The target is the NIF system FeS cluster assembly NifU C-terminal domain-containing protein from Campylobacterota.

Target sequence: MSIPFTDEELKEPIQQIIKNKISPMLAKDGGAIKLLDIIDAKVYIQLQGACIGCASSSTTLEFIVKKEIQTFIHPDIKIINVPIGMENNLKSLDG

Starting minibinder: PPDDSPEGKRRQAKARRIMIENLGEHEVSEAFLRLHARIFAGYLVAYGEEITRRIIAEFVRALFA

The two are predicted to dock like this:
Amino acid sequence: MSIPFTDEELKEPIQQIIKNKISPMLAKDGGAIKLLDIIDAKVYIQLQGACIGCASSSTTLEFIVKKEIQTFIHPDIKIINVPIGMENNLKSLDG
Amino acid sequence: PPDDSPEGKRRQAKARRIMIENLGEHEVSEAFLRLHARIFAGYLVAYGEEITRRIIAEFVRALFA
């Protein structure tokens, strides 16, 4: 139902997960990830780097990022991938 | 919300100590420790110490695997 942590409480723990688990995985293929913001327990990330343009689906990478964060924080956390150029339009991406 | 009773705080402190034991030389932020101490304090209530210690050990192992 609701996530028992505020957006502020989530920021550093999610940064820790990104640093320890997600960034190393993406870096193997020249990729990177940036945490843009957390709004109402929705985590806005941006996948970057050479692997984003590969044949691999960005949907697959988004799923992996979601599963790592859910595993180490909370199963109801939502991940929203922000396309390049949409950094000032985060709420328009909210499903 | 966090359990701010004396017993709730004791459980959070215990969970924090168990996490630190398992981290060894690994480092995590203070905010990471605080958030997970609250989570695992709930596990102490639900599962007891023995099971919770095993859960924390696997959690730390998975985090740095």

All structures and binding changes described here come from computational prediction, not measurement.

What happens with L35H, in the binder's second helix? It is predicted to destabilize the complex greatly. L35 rests against target F5 and P13, and with histidine the binder has no reliable placement. A polar ring probably suits this nonpolar patch poorly, and the starting design remains the current lead.

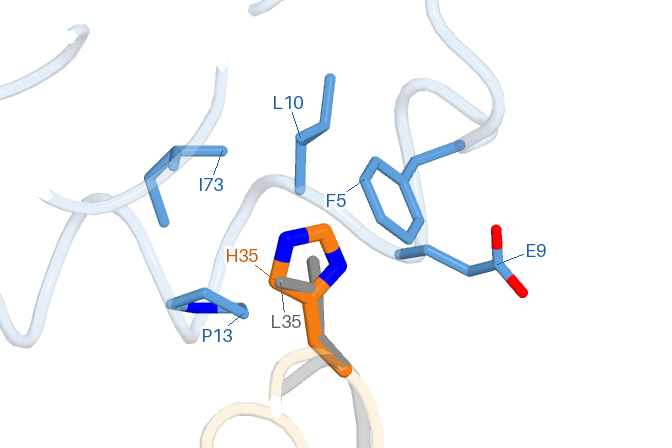
L35H overlaid on the earlier pose near target F5 and P13, with the old side chain gray, the new one orange and target residues blue. The close-ups each come from a single predicted structure, whose polar contacts are dashed; some don't hold up in repeat predictions, and the text doesn't count them.

How do S29N, F32I and A65W fare together? They make a far poorer predicted binder. In the current lead, F32 lies against target P13, Q16 and I17, while S29 and A65 form backbone hydrogen bonds with target Q16 and K21, respectively. The mutant's position is uncertain, so the cost cannot be traced to any one contact.

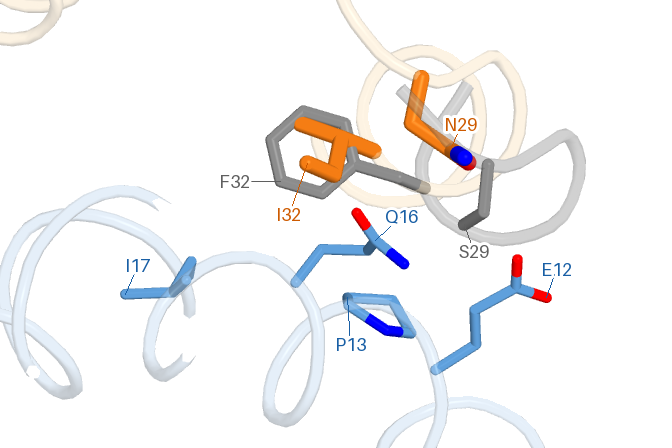
F32I and S29N beside target E12, P13, Q16 and I17.

What about L35V with A62E and L63F in the third helix? Predicted binding is essentially unchanged, and the mutations are not kept. V35 and E62 preserve their predecessors' contacts. Where L63 meets target F72, the larger F63 also reaches Q16, I17, N20 and K21. Binder S29 gains target E12, but binder F32 and F64 lose their packing on I17 and N20, so gains and losses may cancel.

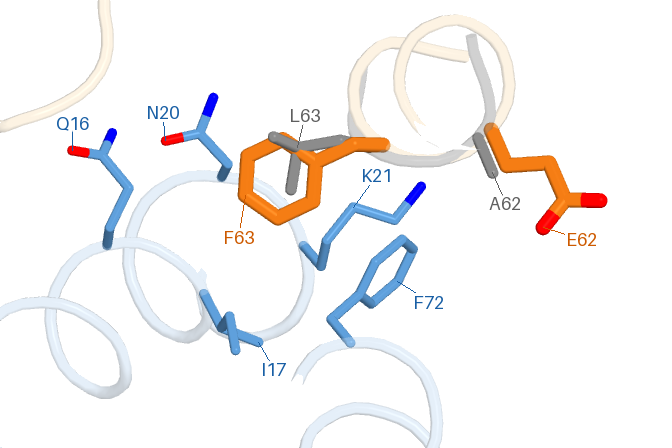
L63F and A62E with target Q16, I17, N20, K21 and F72.

Does F32Y alone, which adds a hydroxyl, make a difference? It is predicted to destabilize the complex severely and is dropped. No dependable pose emerges. In this sequence, the polar group may be hard to accommodate where F32 meets target P13, Q16 and I17.

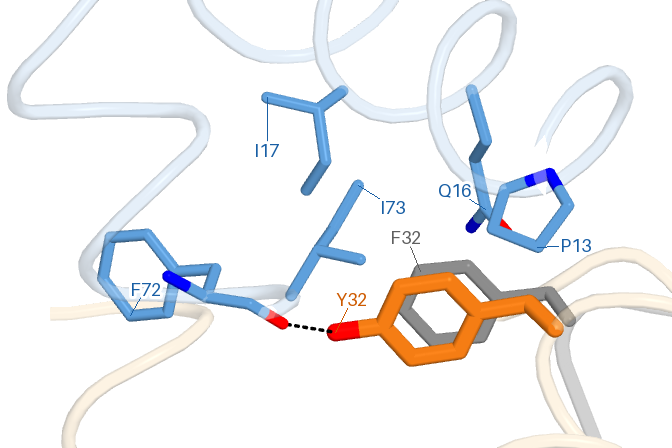
F32Y near target P13, Q16, I17 and F72.

What if the loop mutations E27D and V28F accompany F32Y? This design is a much poorer predicted binder than the current lead. Binder E27 originally grazes target Q16, and V28 packs against it. A bulky ring at 28 could crowd that spot, but the binding arrangement is unresolved, and F32Y could account for the loss by itself.

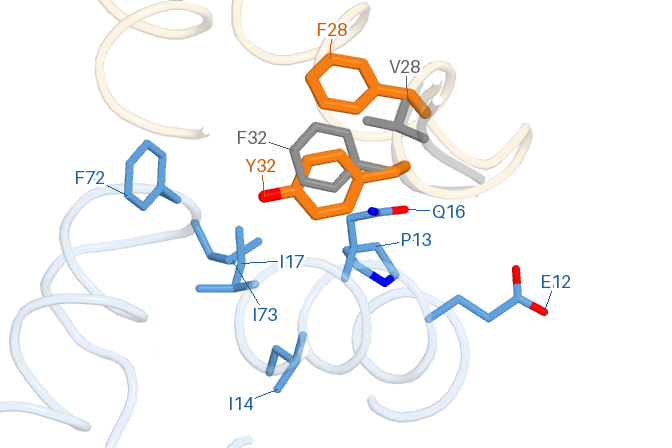
F32Y and V28F overlaid on the earlier pose, near target P13, Q16 and I17.

Where does combining V28Q, L63F and F64N lead? To a poorer predicted binder, which is set aside. Binder V28 and F64 lean on target Q16 and N20, and making both polar may weaken that packing. Without a trustworthy pose, it is unclear whether F63 still meets target F72.

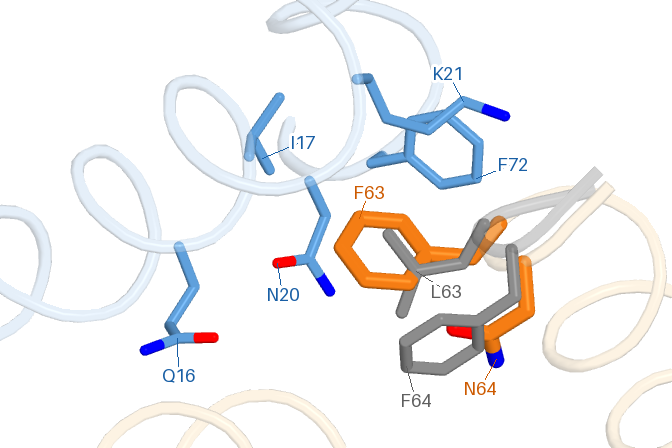
L63F and F64N alongside target Q16, I17, N20, K21 and F72.

How does the larger ring of F32W behave? It is predicted to destabilize the complex sharply. Tryptophan may be the wrong shape for the space beside target P13, Q16 and I17, though the binder's placement is too uncertain to show this.

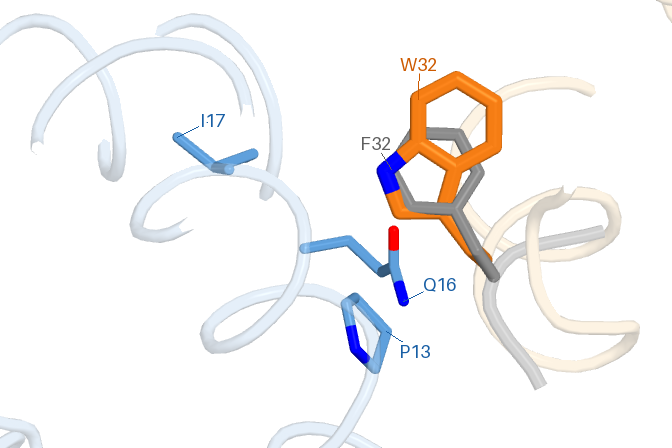
F32W next to target P13, Q16 and I17.

What follows from V28Q, F32Q and H36Y? The design is a far poorer predicted binder, with no settled pose. Glutamines replace nonpolar side chains lying on target Q16, and tyrosine replaces a histidine that hydrogen-bonds to the backbone of target F72. Lost packing is a plausible cause, but the mutations cannot be judged separately.

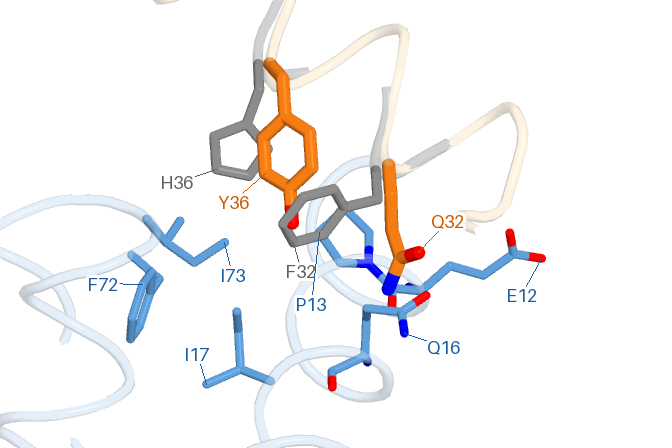
F32Q and H36Y overlaid on the earlier pose, near target P13, Q16, I17 and F72.

And if L63F comes with D3E and V60I? This combination is predicted to stabilize the complex and becomes the current lead. Binder positions 3 and 60 have no lasting target contact before or after. F63 again extends from target F72 across Q16, I17, N20 and K21, with the same gain at binder S29 and losses at F32 and F64. Its broad ring may help, but those contacts also appeared in the design that made no difference, so the credit belongs to the combination.

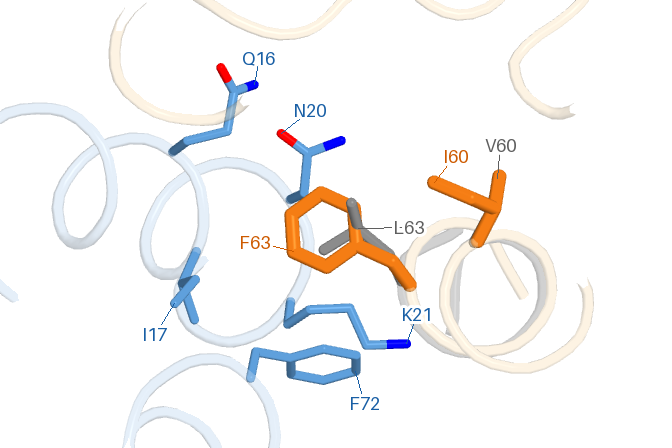
L63F and V60I with target Q16, I17, N20, K21 and F72.

What do L35E, A62S and F63Y do to this new lead? They are predicted to destabilize the complex greatly, leaving no reliable pose. Glutamate brings a charge to where L35 touches target F5, P13 and I73, which is probably costly. The other mutations add hydroxyls near target K21 and F72 and may contribute.

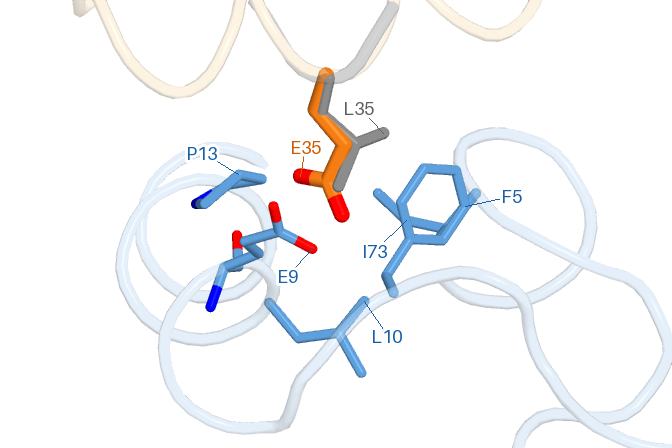
L35E overlaid on the earlier pose, near target F5, E9, P13 and I73.

Does Y43K, in the second helix, matter? It gives a better predicted binder and is carried forward. Neither tyrosine nor lysine contacts the target consistently, and the only change is that binder S29 stops packing against target E12. The contacts do not explain this gain.

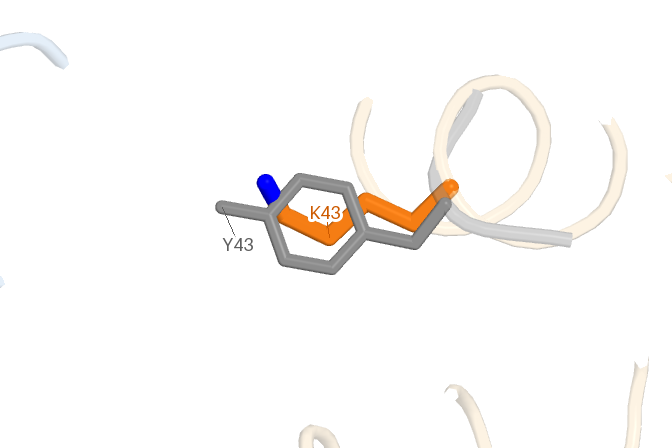
Y43K, with no target residue close enough to draw.

What is the effect of R38M, in the same helix? It is predicted to destabilize the complex, so arginine stays. R38 packs against target F5, hydrogen-bonds to the backbone of P4 and forms a salt bridge with E9. Methionine retains only the packing, which suggests that arginine's charged tip is valuable here.

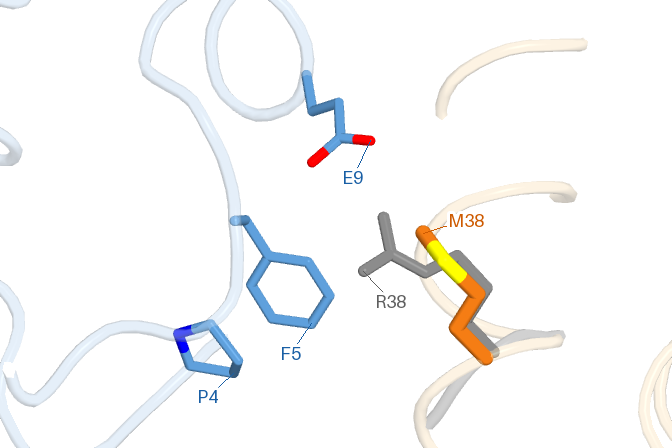
R38M beside target P4, F5 and E9.

How about F32M, R38Y and A65T? Together they make a much poorer predicted binder whose position is uncertain. Tyrosine cannot reproduce the salt bridge to target E9, and methionine removes the ring lying on target P13 and Q16. Either seems likelier to matter than replacing A65, which only brushes target K21.

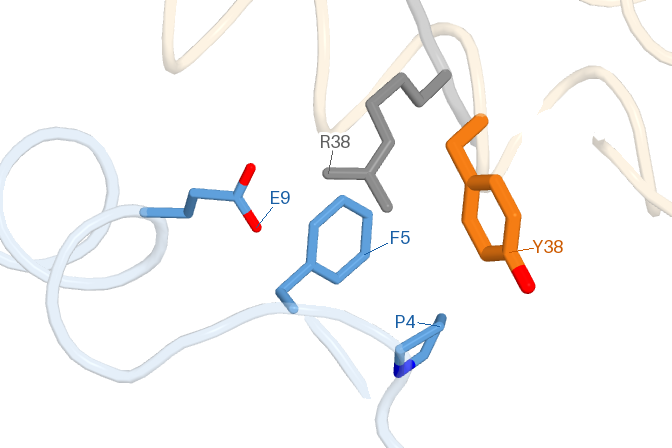
R38Y beside target P4, F5 and E9.

What comes of V28L, H36Y and A62L? They are predicted to destabilize the complex substantially. Y36 keeps the hydrogen bond to the backbone of target F72 and adds packing there, while binder E27 and S29 gain hydrogen bonds to target Q16. However, L28 scarcely reaches Q16, L62 loses its packing on F72, and binder A31 loses target P13. The larger side chains may disturb the fit more than the new contacts can repay.

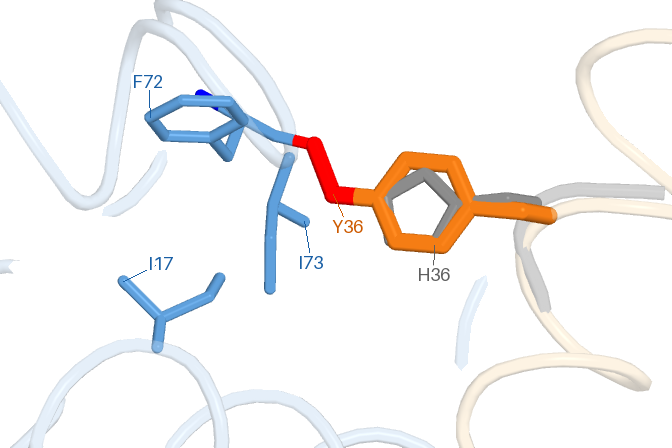
H36Y near target I17, F72 and I73.

Does R11L, in the first helix, change anything? Predicted binding stays about level, and the current lead is retained. Neither side chain has a persistent target contact, which fits the result.

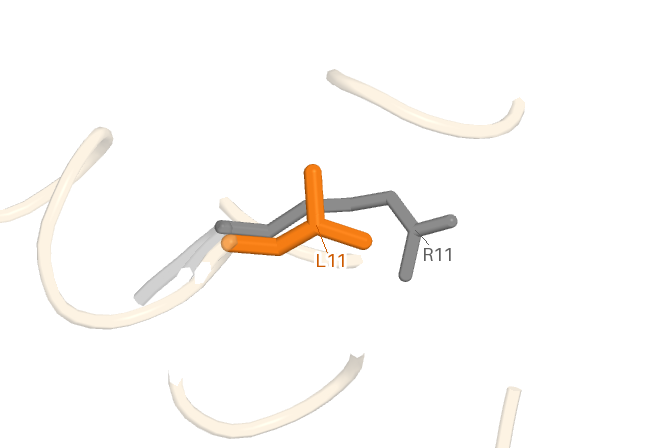
R11L, with no target residue within drawing range.

What happens when F32H, L35F and F59L are combined? The result is a far poorer predicted binder. The original residues cover target P13 and Q16, F5 and P13, and F72, respectively. Reshaping them all at once may spoil the fit, although no credible pose is available to show how.

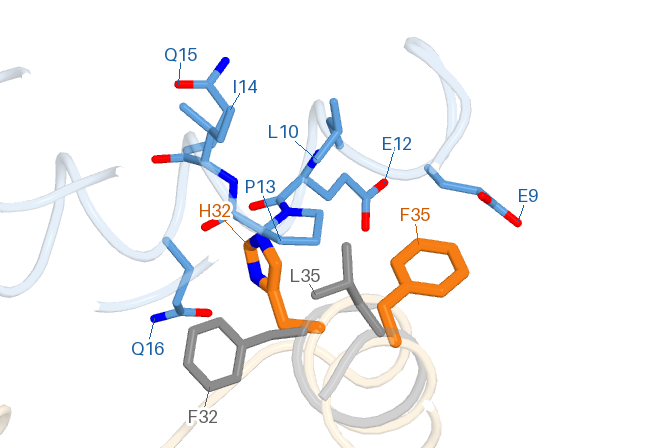
L35F and F32H overlaid on the earlier pose, near target E9, P13 and Q16.

How does F64W, near the binder's end, fare? It is predicted to destabilize the complex and is not kept. Both rings merely skim target N20, so the contacts leave the loss unexplained.

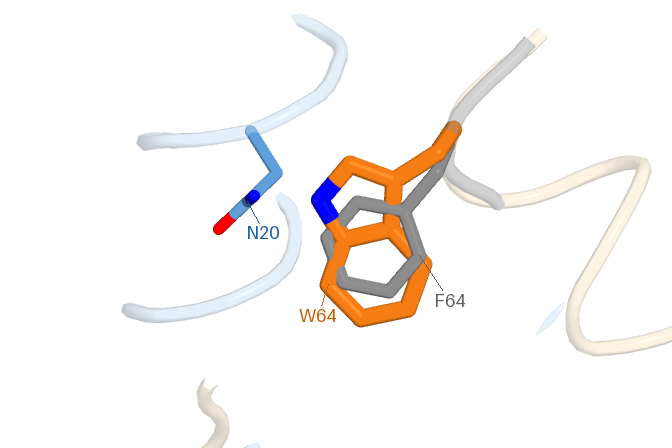
F64W next to target N20.

What about E25D and F32Y with I60V, which restores the original valine? They are predicted to stabilize the complex, giving a new current lead. Binder positions 25 and 60 make no regular target contact, and Y32 lies on target P13 and Q16 just as F32 does, so the contacts do not explain the gain. F32Y was very costly in the starting design. Since then, position 32 has stopped packing on target I17, which binder F63 now covers, and this may leave room for the hydroxyl. Tyrosine is tolerated here, but cannot be credited alone.

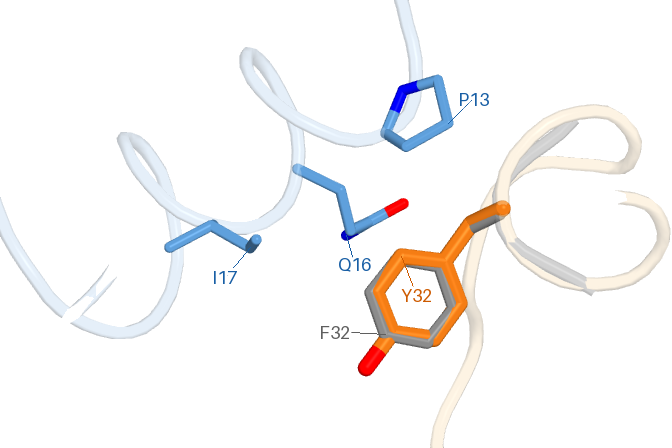
F32Y with target P13, Q16 and I17.

That design is the best overall and a far better predicted binder than the start. It carries D3E, E25D, F32Y, Y43K and L63F.

Final sequence: PPEDSPEGKRRQAKARRIMIENLGDHEVSEAYLRLHARIFAGKLVAYGEEITRRIIAEFVRAFFA

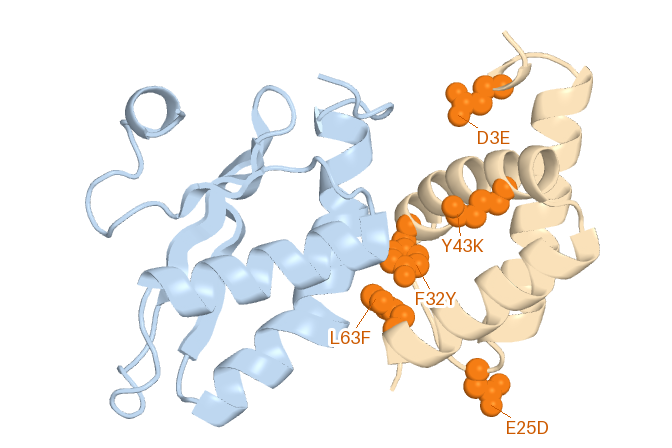
The final complex, with the target pale blue, the binder pale orange and side chains that differ from the start as orange spheres.

For this target, the predictions favor a binder whose second helix covers target F5 and P13 with modest nonpolar side chains, as A31, L35 and I39 do. Valine at 35 appears tolerable, whereas designs with histidine, glutamate or phenylalanine there fare badly. Arginine is favored at binder position 38, where it reaches target E9 and the backbone of P4. Position 32 suits phenylalanine against target P13 and Q16, or tyrosine in the final sequence context. Every design with another residue there is a much poorer predicted binder.

Around target F72, the favored arrangement uses a hydrogen bond from binder H36 and packing from F59, a small A62 and an aromatic F63, which also spans target Q16, I17, N20 and K21. Binder V28 and S29 hold the loop against target Q16. The predictions argue against enlarging several of these interface residues together, making several polar at once, or placing tryptophan at binder position 64. They also favor lysine over tyrosine at binder position 43, even though it has no steady contact with the target.